Student: The target is the predicted ester cyclase from Neisseriaceae.
Target sequence: MTLTPNQQNVVDFYDMVFNQHKAAEAAEQYLADDYIQHNPTLADGKDGFVASVSPILAAVPTLRAEIKRVIAQDDLVVLHVHMKMHEADIGKAIVDIFRVNADGKLSEHWDVIQDIPEQAANGNGMF
Starting binder sequence: DRKKRIKELKERMNFLLFFLSMIVRDSERRRRRLEELREEFPGVDFDEEVEKDEKRDKEDEKAARKIAKLAEELLREIRRLLRQ

Predicted starting complex, target first:
């Protein structure tokens, strides 16, 4: 499946941060100077993103994120993500929403994070 | 300035503590779930589930220890700046 340029930028940013653990480089290359963070546990702005995320990536070098779905509408790109701290981790189900500005830079972010339970009412999995 | 630096350190520490709390909460949830299963199904063998949880807890502990150490370092720096 061919991604739009906005989808590709968001995917490349996400991979660079959470799979390559290059948060500062990713922020410089992909985040807008006026980047706005809505996750209340992360500091605002480009520098806030790096300062919040980099220590976690250093502490958990095995952290990986698998992008399951990429969806776009207008200037928004949505990622459906399975994030794991390590191979034995059941992980978290994450929905990330990014706004992409006219220059192709990521300018705004929201997310929701769902726990993945050991037992489920159906047998379909979380993804 | 000093106030701005303290604010930055608190923001970094808050995310580390949030991440640590998720690790702890997940471990507690796994333990409680197993206790509930043993109570509901007495006599059923849950050794496979225990081994799986122990492996996860071991890896979680590695991450949690590193995160806690970073948070302690940030807290010490905040305390140092507050005493100036």
């Amino acid at each position: 499946m061919t991604l739009t340029p906005n989808q590709q930028n968001v995917v490349d940013f996400y991979d660079m941060v959470f799979n390559q653990h290059k948060a500062a480089e990713a922020a410089e290359q992909y985040l807008a100077d006026d980047y706005i963070q809505h996750n209340p546990t992360l500091a605002d702005g480009k520098d806030g993103f790096v300062a919040s995320v980099s220590p976690i990536l250093a502490a958990v070098p095995t952290l990986r994120a698998e992008i399951k779905r990429v969806i776009a509408q207008d200037d928004l790109v949505v990622l459906h993500v399975h994030m794991k701290m390590h191979e034995a981790d059941i992980g978290k189900a994450i929905v990330d929403i990014f706004r992409v500005n006219a220059d192709g830079k990521l300018s705004e972010h929201w997310d929701v994070i769902q726990d993945i339970p050991e037992q489920a009412a159906n047998g379909n999995g979380m993804f | 300035d000093r106030k701005k630096r303290i604010k930055e350190l608190k923001e970094r520490m808050n995310f580390l503590l949030f991440f640590l709390s998720m690790i702890v909460r997940d471990s507690e949830r796994r333990r409680r779930r197993l206790e509930e299963l043993r109570e509901e199904f007495p006599g059923v063998d849950f050794d496979e589930e225990v081994e799986k949880d122990e492996k996860r807890d071991k890896e979680d502990e590695k991450a949690a220890r590193k995160i806690a150490k970073l948070a302690e370092e940030l807290l010490r720096e905040i305390r140092r700046l507050l005493r100036q």
Tutor: Everything we say about binding here is computed, structures and outcomes alike: it comes from a model's score of the interface, not from an experiment.

Student: Start with E59K+K66N, both on the binder's second helix. E59 rests against the target's H86, and K66 against its A59. What is the impact on predicted binding strength?
Tutor: Predicted binding is about unchanged, so the starting design stays the current lead. K59 still touches H86, and N66 still touches A59 while its side chain adds an H-bond to that residue's backbone. Elsewhere, K55 loses its contact with A88. Both sites probably tolerate a polar swap because the original contacts survive.

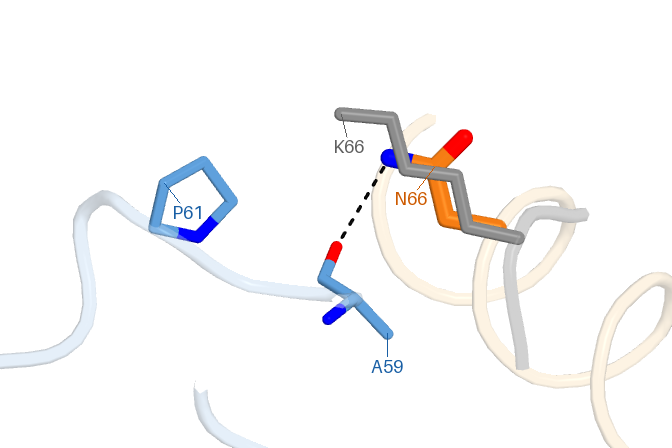
Close-up of K66N near the target's A59 and P61, with the old side chain in gray, the new one in orange and the target in blue. Only one of the repeated predictions is pictured each time, with dashes for its possible hydrogen bonds; the text counts only contacts that most of the models share.

Student: Next is F18N. F18 sits on the first helix and packs against the target's T41. What does the change do to the interaction?
Tutor: It loosens it, according to the prediction, and the lead stays as it is. N18 hardly reaches T41, and nearby E11 loses its contact with A43. Asparagine is smaller and more polar than phenylalanine, so it likely gives up nonpolar contact here.

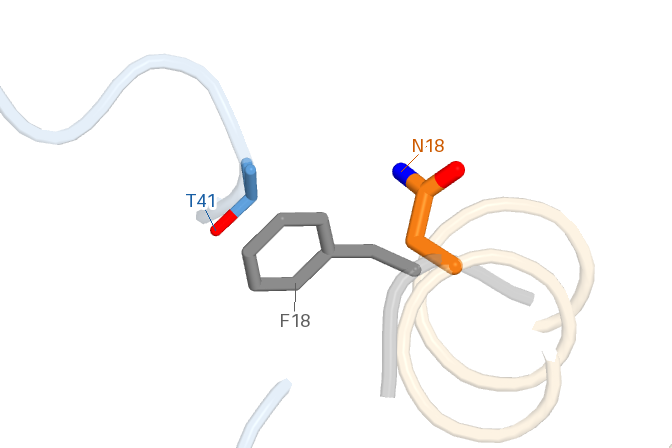
Close-up of F18N beside the target's T41.

Student: What's the verdict on R56Y? On the second helix, R56 packs on A88, H-bonds to its backbone and forms a salt bridge with E118, all on the target.
Tutor: Unfavourable: weaker binding is predicted, and the lead is unchanged. Y56 keeps both the packing and the H-bond at A88 and adds contact with D89, but the salt bridge to E118 is gone. Tyrosine has no positive charge to offer that acid, which may be the cost.

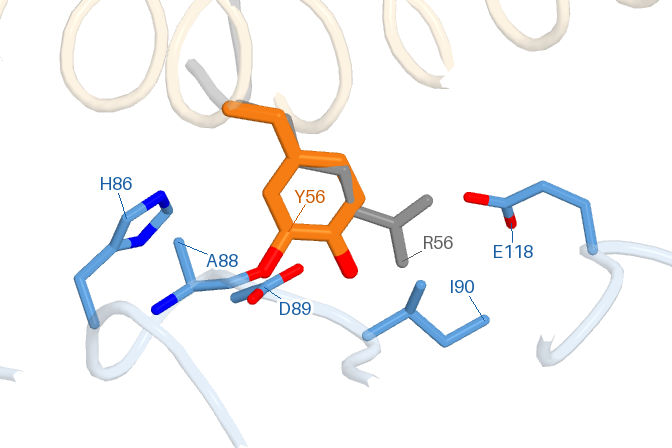
Close-up of R56Y near the target's H86, A88, D89, I90 and E118.

Student: I'm tempted to drop K55F+I67W from the panel. Both positions are on the second helix, where K55 touches the target's A88 and I67 packs on its I56. Would I miss a better binder?
Tutor: No, drop it; predicted binding is far worse, and the lead stands. The model can't place this variant reliably on the target, so there are no new contacts to read. Tryptophan is much bulkier than isoleucine and may not fit beside I56, but this pair alone can't say which change does the damage.

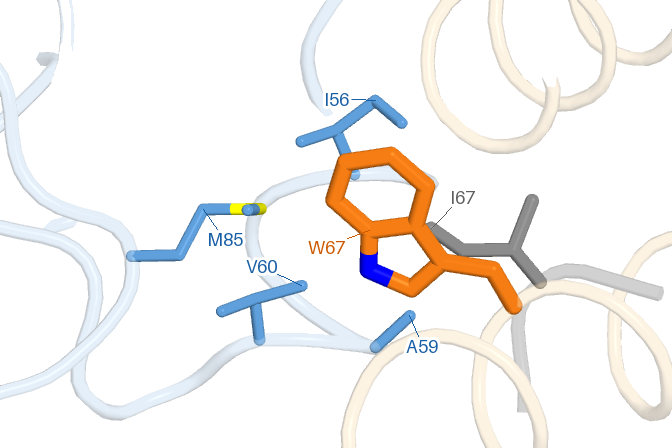
Close-up of I67W near the target's I56, A59, V60 and M85.

Student: How does L16V+R25Q fare against the current lead? Both are on the first helix: L16 packs on the target's P55 and I56, while R25 pairs with D115 and sits near the like-charged K92.
Tutor: It fares worse in the prediction, so the lead doesn't move. V16 makes only marginal contact with I56, and Q25 holds no steady contact with the target. I67 also loses its grip on I56. A shorter nonpolar side chain and a lost charge could both contribute, and the pair doesn't separate them.

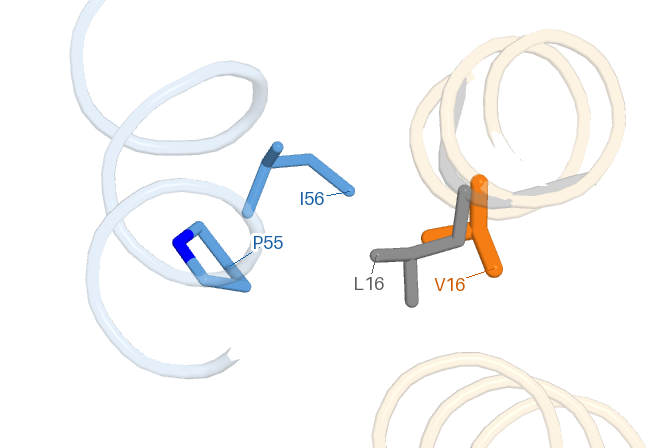
Close-up of L16V beside the target's P55 and I56.

Student: Does L16F make this a better binder? It is the same L16, packed on the target's P55 and I56.
Tutor: Yes, it is predicted to bind better, and L16F becomes the current lead. F16 touches the same two residues, probably with more nonpolar surface. Around it, M22 now packs on K92, R33 H-bonds to Q119, and D26 comes near the like-charged D89.

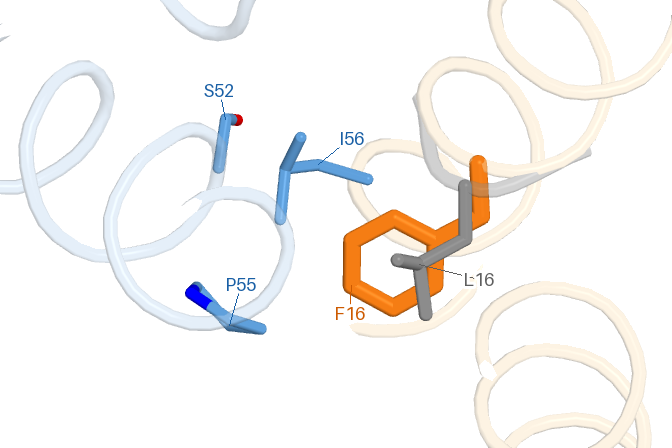
Close-up of L16F near the target's S52, P55 and I56.

Student: Identify the impact of D26R+K66I on binding strength. On the first helix, D26 forms a salt bridge with the target's K92, though D89 and D115 are close by. On the second, K66 packs on A59 and H-bonds to its backbone.
Tutor: Binding strength is predicted to drop sharply, and L16F remains the lead. The model finds no dependable placement, so the new contacts are unknown. D26R puts a positive charge where a negative one had paired with K92, a plausible problem, but K66I changes at the same time and could share the blame.

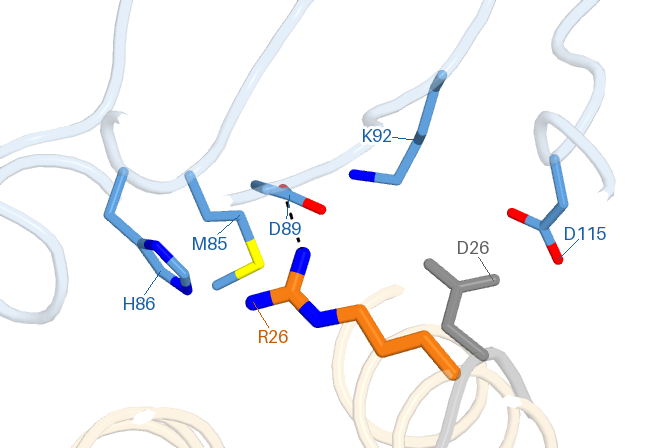
Close-up of D26R near the target's M85, H86, D89, K92 and D115.

Student: Say what M22R does to the interaction. M22, on the first helix, packs on the target's K92 in the current lead.
Tutor: It loosens it, by prediction, and the lead holds. R22 gains a salt bridge with D115 but now sits close to K92, which has the same charge. That repulsion may outweigh the new pairing, whereas methionine carries no charge to clash.

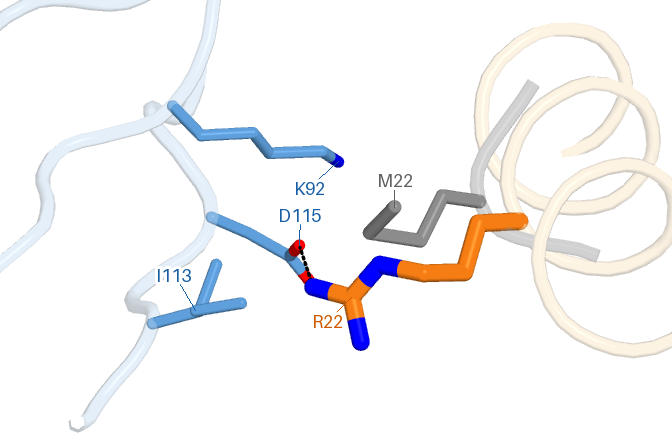
Close-up of M22R near the target's K92, I113 and D115.

Student: What's the verdict on D26Y, which changes D26 alone? That is the residue paired with the target's K92.
Tutor: Unfavourable, with much weaker binding predicted; the lead stays. Again the model has no trustworthy placement to show. Tyrosine lacks the negative charge that pairs with K92, so losing that salt bridge is a likely reason. Here no second change clouds the result.

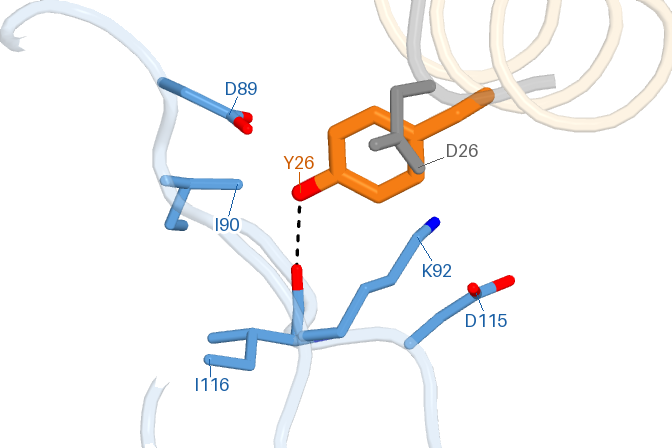
Close-up of D26Y near the target's D89, I90, K92, D115 and I116.

Student: I'm tempted to drop F15L+I67W. F15, on the first helix, packs on the target's T41, L42, S52 and I56, and I67 on I56. Would that lose a better binder?
Tutor: No, leave it out; it is predicted to bind far worse, and the lead is unchanged. The placement is unreliable once more. Leucine has less surface than phenylalanine to cover four target residues, and tryptophan is large for the spot by I56, but the two effects can't be told apart here.

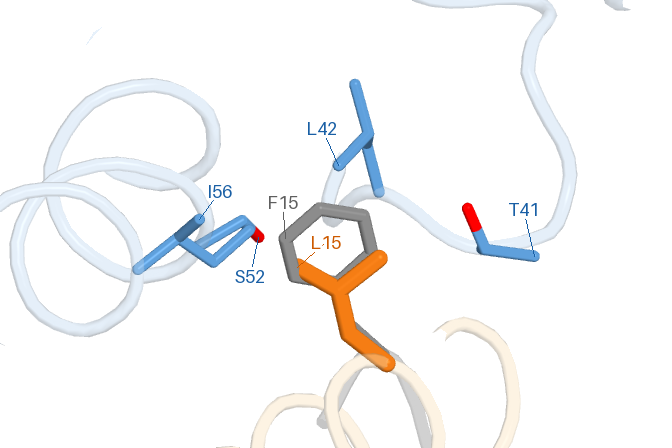
Close-up of F15L near the target's T41, L42, S52 and I56.

Student: Then how does I67F, on its own, fare against the current lead?
Tutor: Much worse, the model predicts, so the lead keeps its place. The variant has no reliable placement either. With I67 the only residue altered, this shows that a large aromatic ring is poorly predicted at this site, probably because it is too bulky beside I56. It makes I67W a likely culprit in the two earlier pairs, without proving it.

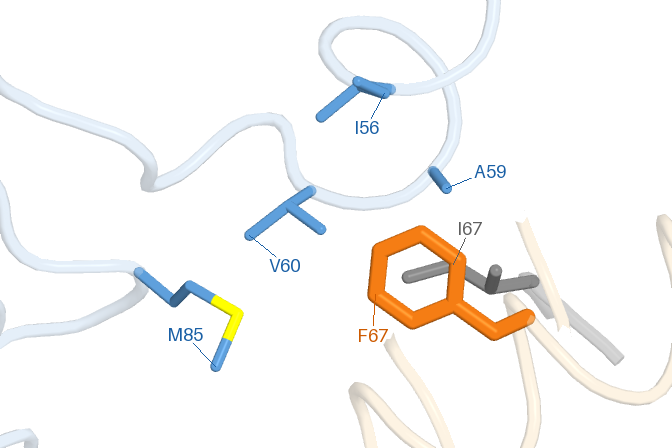
Close-up of I67F near the target's I56, A59, V60 and M85.

Student: Does F18L make this a better binder? It keeps a nonpolar residue facing the target's T41.
Tutor: No, a worse one, by prediction, and the lead stays. L18 still touches T41, but R12 loses A51 and R29 loses its packing on D115. Leucine is smaller than phenylalanine and has no ring, which may leave this edge less well filled.

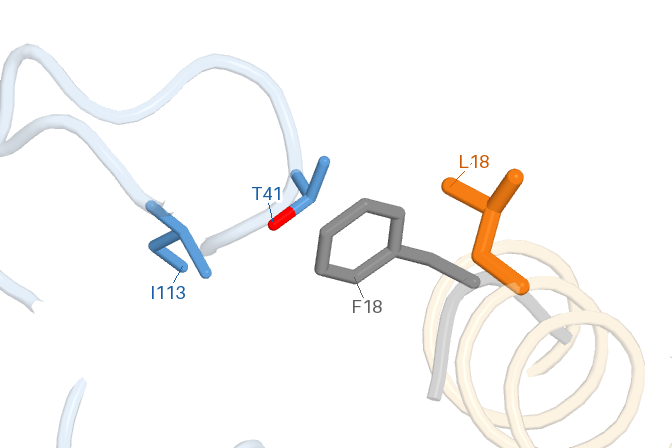
Close-up of F18L near the target's T41 and I113.

Student: What is the impact of F19V+R33Y on binding strength? Both are on the first helix. F19 packs on the target's I56 and M85; R33 packs on E118 and Q119 and H-bonds to Q119.
Tutor: Binding strength is predicted to increase, and the lead now carries L16F+F19V+R33Y. V19 keeps I56 but gives up M85, while Y33 still packs on E118 and Q119 without the H-bond. R29 gains a salt bridge with E118 and an H-bond to I116's backbone, as R56 gives up its own salt bridge with E118. The rearranged charges may help, but the gain belongs to the pair.

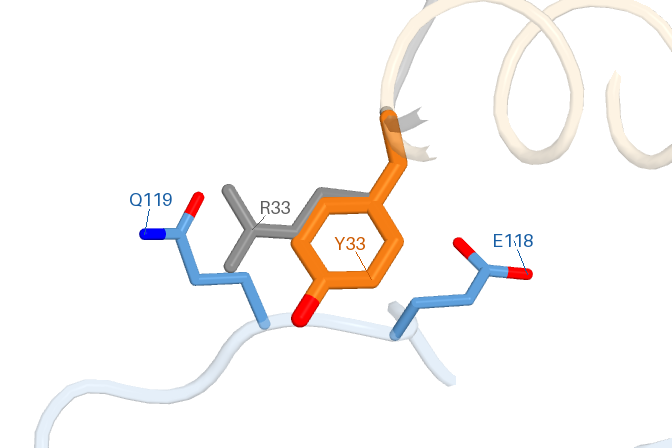
Close-up of R33Y beside the target's E118 and Q119.

Student: Say what R25M+A63T does to the interaction. R25 has its salt bridge with the target's D115, and A63, on the second helix, only grazes V60 and M85.
Tutor: It loosens it badly, in the prediction, so the lead stays. T63 now packs on V60, but M25 has no steady contact with the target. R56 regains its salt bridge with E118, while R29 loses both that pairing and its H-bond at I116. Losing R25's charge opposite D115 is a reasonable suspect, though A63T is not cleared.

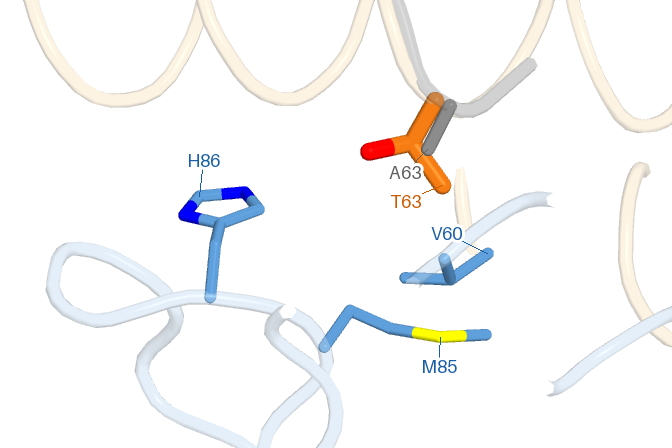
Close-up of A63T near the target's V60, M85 and H86.

Student: What's the verdict on F16M+F18Y? In the lead, F16 packs on the target's P55 and I56, and F18 on T41.
Tutor: Unfavourable: weaker binding is predicted, and the lead is kept. M16 holds P55 but loses I56; Y18 still touches T41. K66 also loses its H-bond to A59's backbone. The reduced contact at position 16 may matter, but the added hydroxyl at 18 could too.

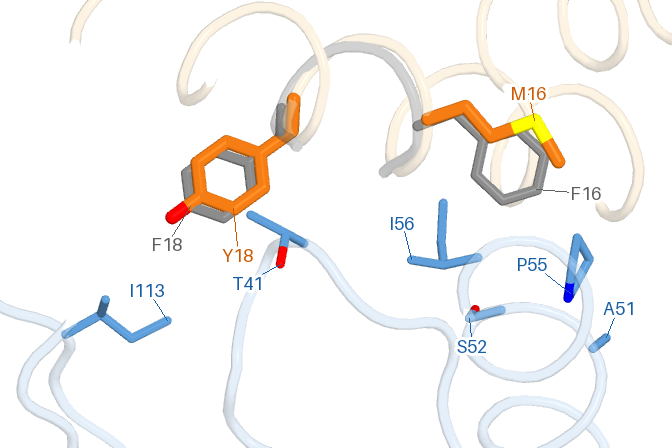
Close-up of F16M and F18Y near the target's T41, A51, S52, P55, I56 and I113.

Student: I'm tempted to drop F15W+F16L as well. F15 covers the target's T41, L42, S52 and I56, with F16 next to it on P55 and I56. Is a better binder lost?
Tutor: No, drop it; predicted binding falls a long way, and the lead stands. There is no reliable placement to read contacts from. Tryptophan may be too large at 15, and leucine gives back the ring gained at 16, but the pair leaves their shares unknown.

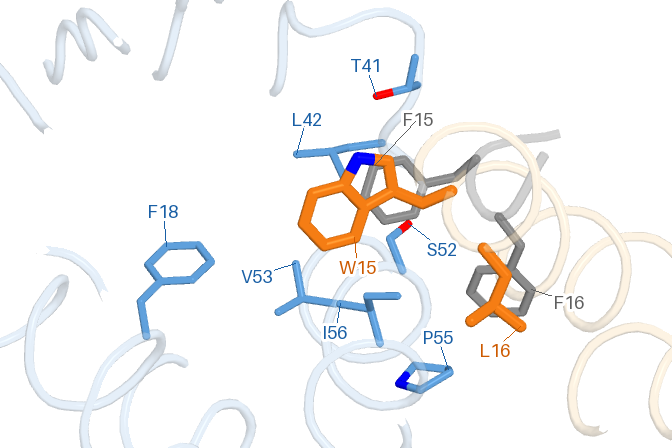
Close-up of F15W and F16L near the target's F18, T41, L42, S52, V53, P55 and I56.

Student: How does K52L+D53N compare with the current lead? Both sit near the start of the second helix, and neither has a steady contact with the target.
Tutor: It fares better in the prediction, and both changes join the lead. L52 and N53 don't hold the target either; the one gain is K55 packing on A88 again. The contacts don't really explain the improvement.

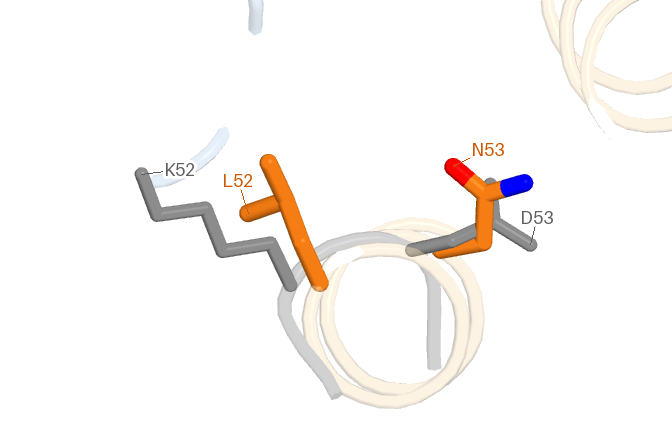
Close-up of K52L and D53N, with no target residue close enough to be drawn.

Student: Does R30Y make this a better binder? R30, on the first helix, packs on the target's E118.
Tutor: No, a much worse one is predicted, and the lead is unchanged. Y30 still packs on E118, but contacts drop out elsewhere: E11 with A43, R29 with P117 and K55 with A88. Removing a positive charge beside an acidic residue is a likely part of the cost.

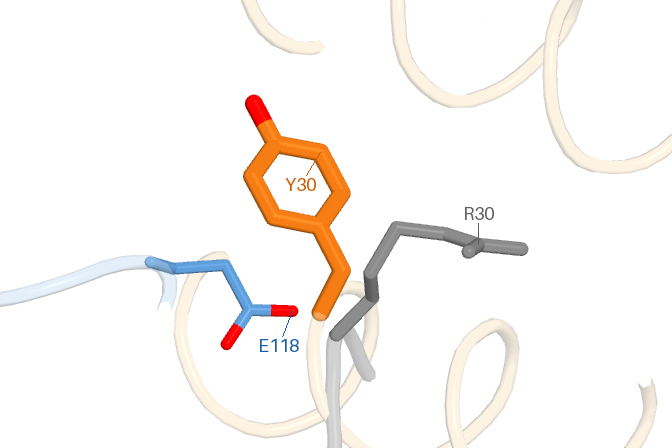
Close-up of R30Y beside the target's E118.

Student: Which design finishes ahead?
Tutor: The one carrying L16F+F19V+R33Y+K52L+D53N, predicted to bind far better than the start.
Final binder sequence: DRKKRIKELKERMNFFLFVLSMIVRDSERRRRYLEELREEFPGVDFDEEVELNEKRDKEDEKAARKIAKLAEELLREIRRLLRQ

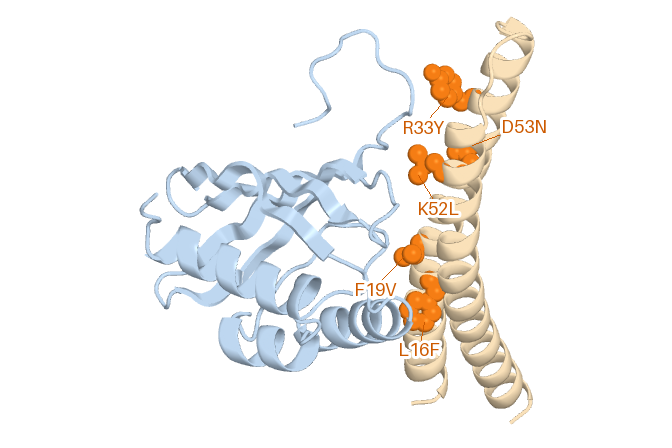
The whole final complex, with the target in pale blue, the binder in pale orange and the side chains that differ from the start as orange spheres.

Student: So what does this target want from a binder?
Tutor: The predictions favor a nonpolar first-helix face against T41, L42, S52, P55 and I56. Phenylalanine is the best residue tried at 16 and 18, and F15 is best left alone, though it was only changed alongside other residues. On the second helix, I67 should stay: phenylalanine alone fails there, and both pairs with tryptophan fail too.

Charge has to match around K92, D115 and E118. Keep D26 negative opposite K92, and M22 uncharged beside it. Keep R30 positive near E118, and probably R25 positive opposite D115, though R25 was never tested alone. R56 is better than tyrosine at A88, even though its salt bridge with E118 is absent from the final design.

Some positions give more freedom. E59 and K66 accept K and N together, but K66I is unresolved. V19 with Y33 helps as a pair, and so does L52 with N53, for reasons the contacts don't show. Above all, avoid oversized rings at 67, shrinking or polar swaps at 18, and lost or reversed charges at 26.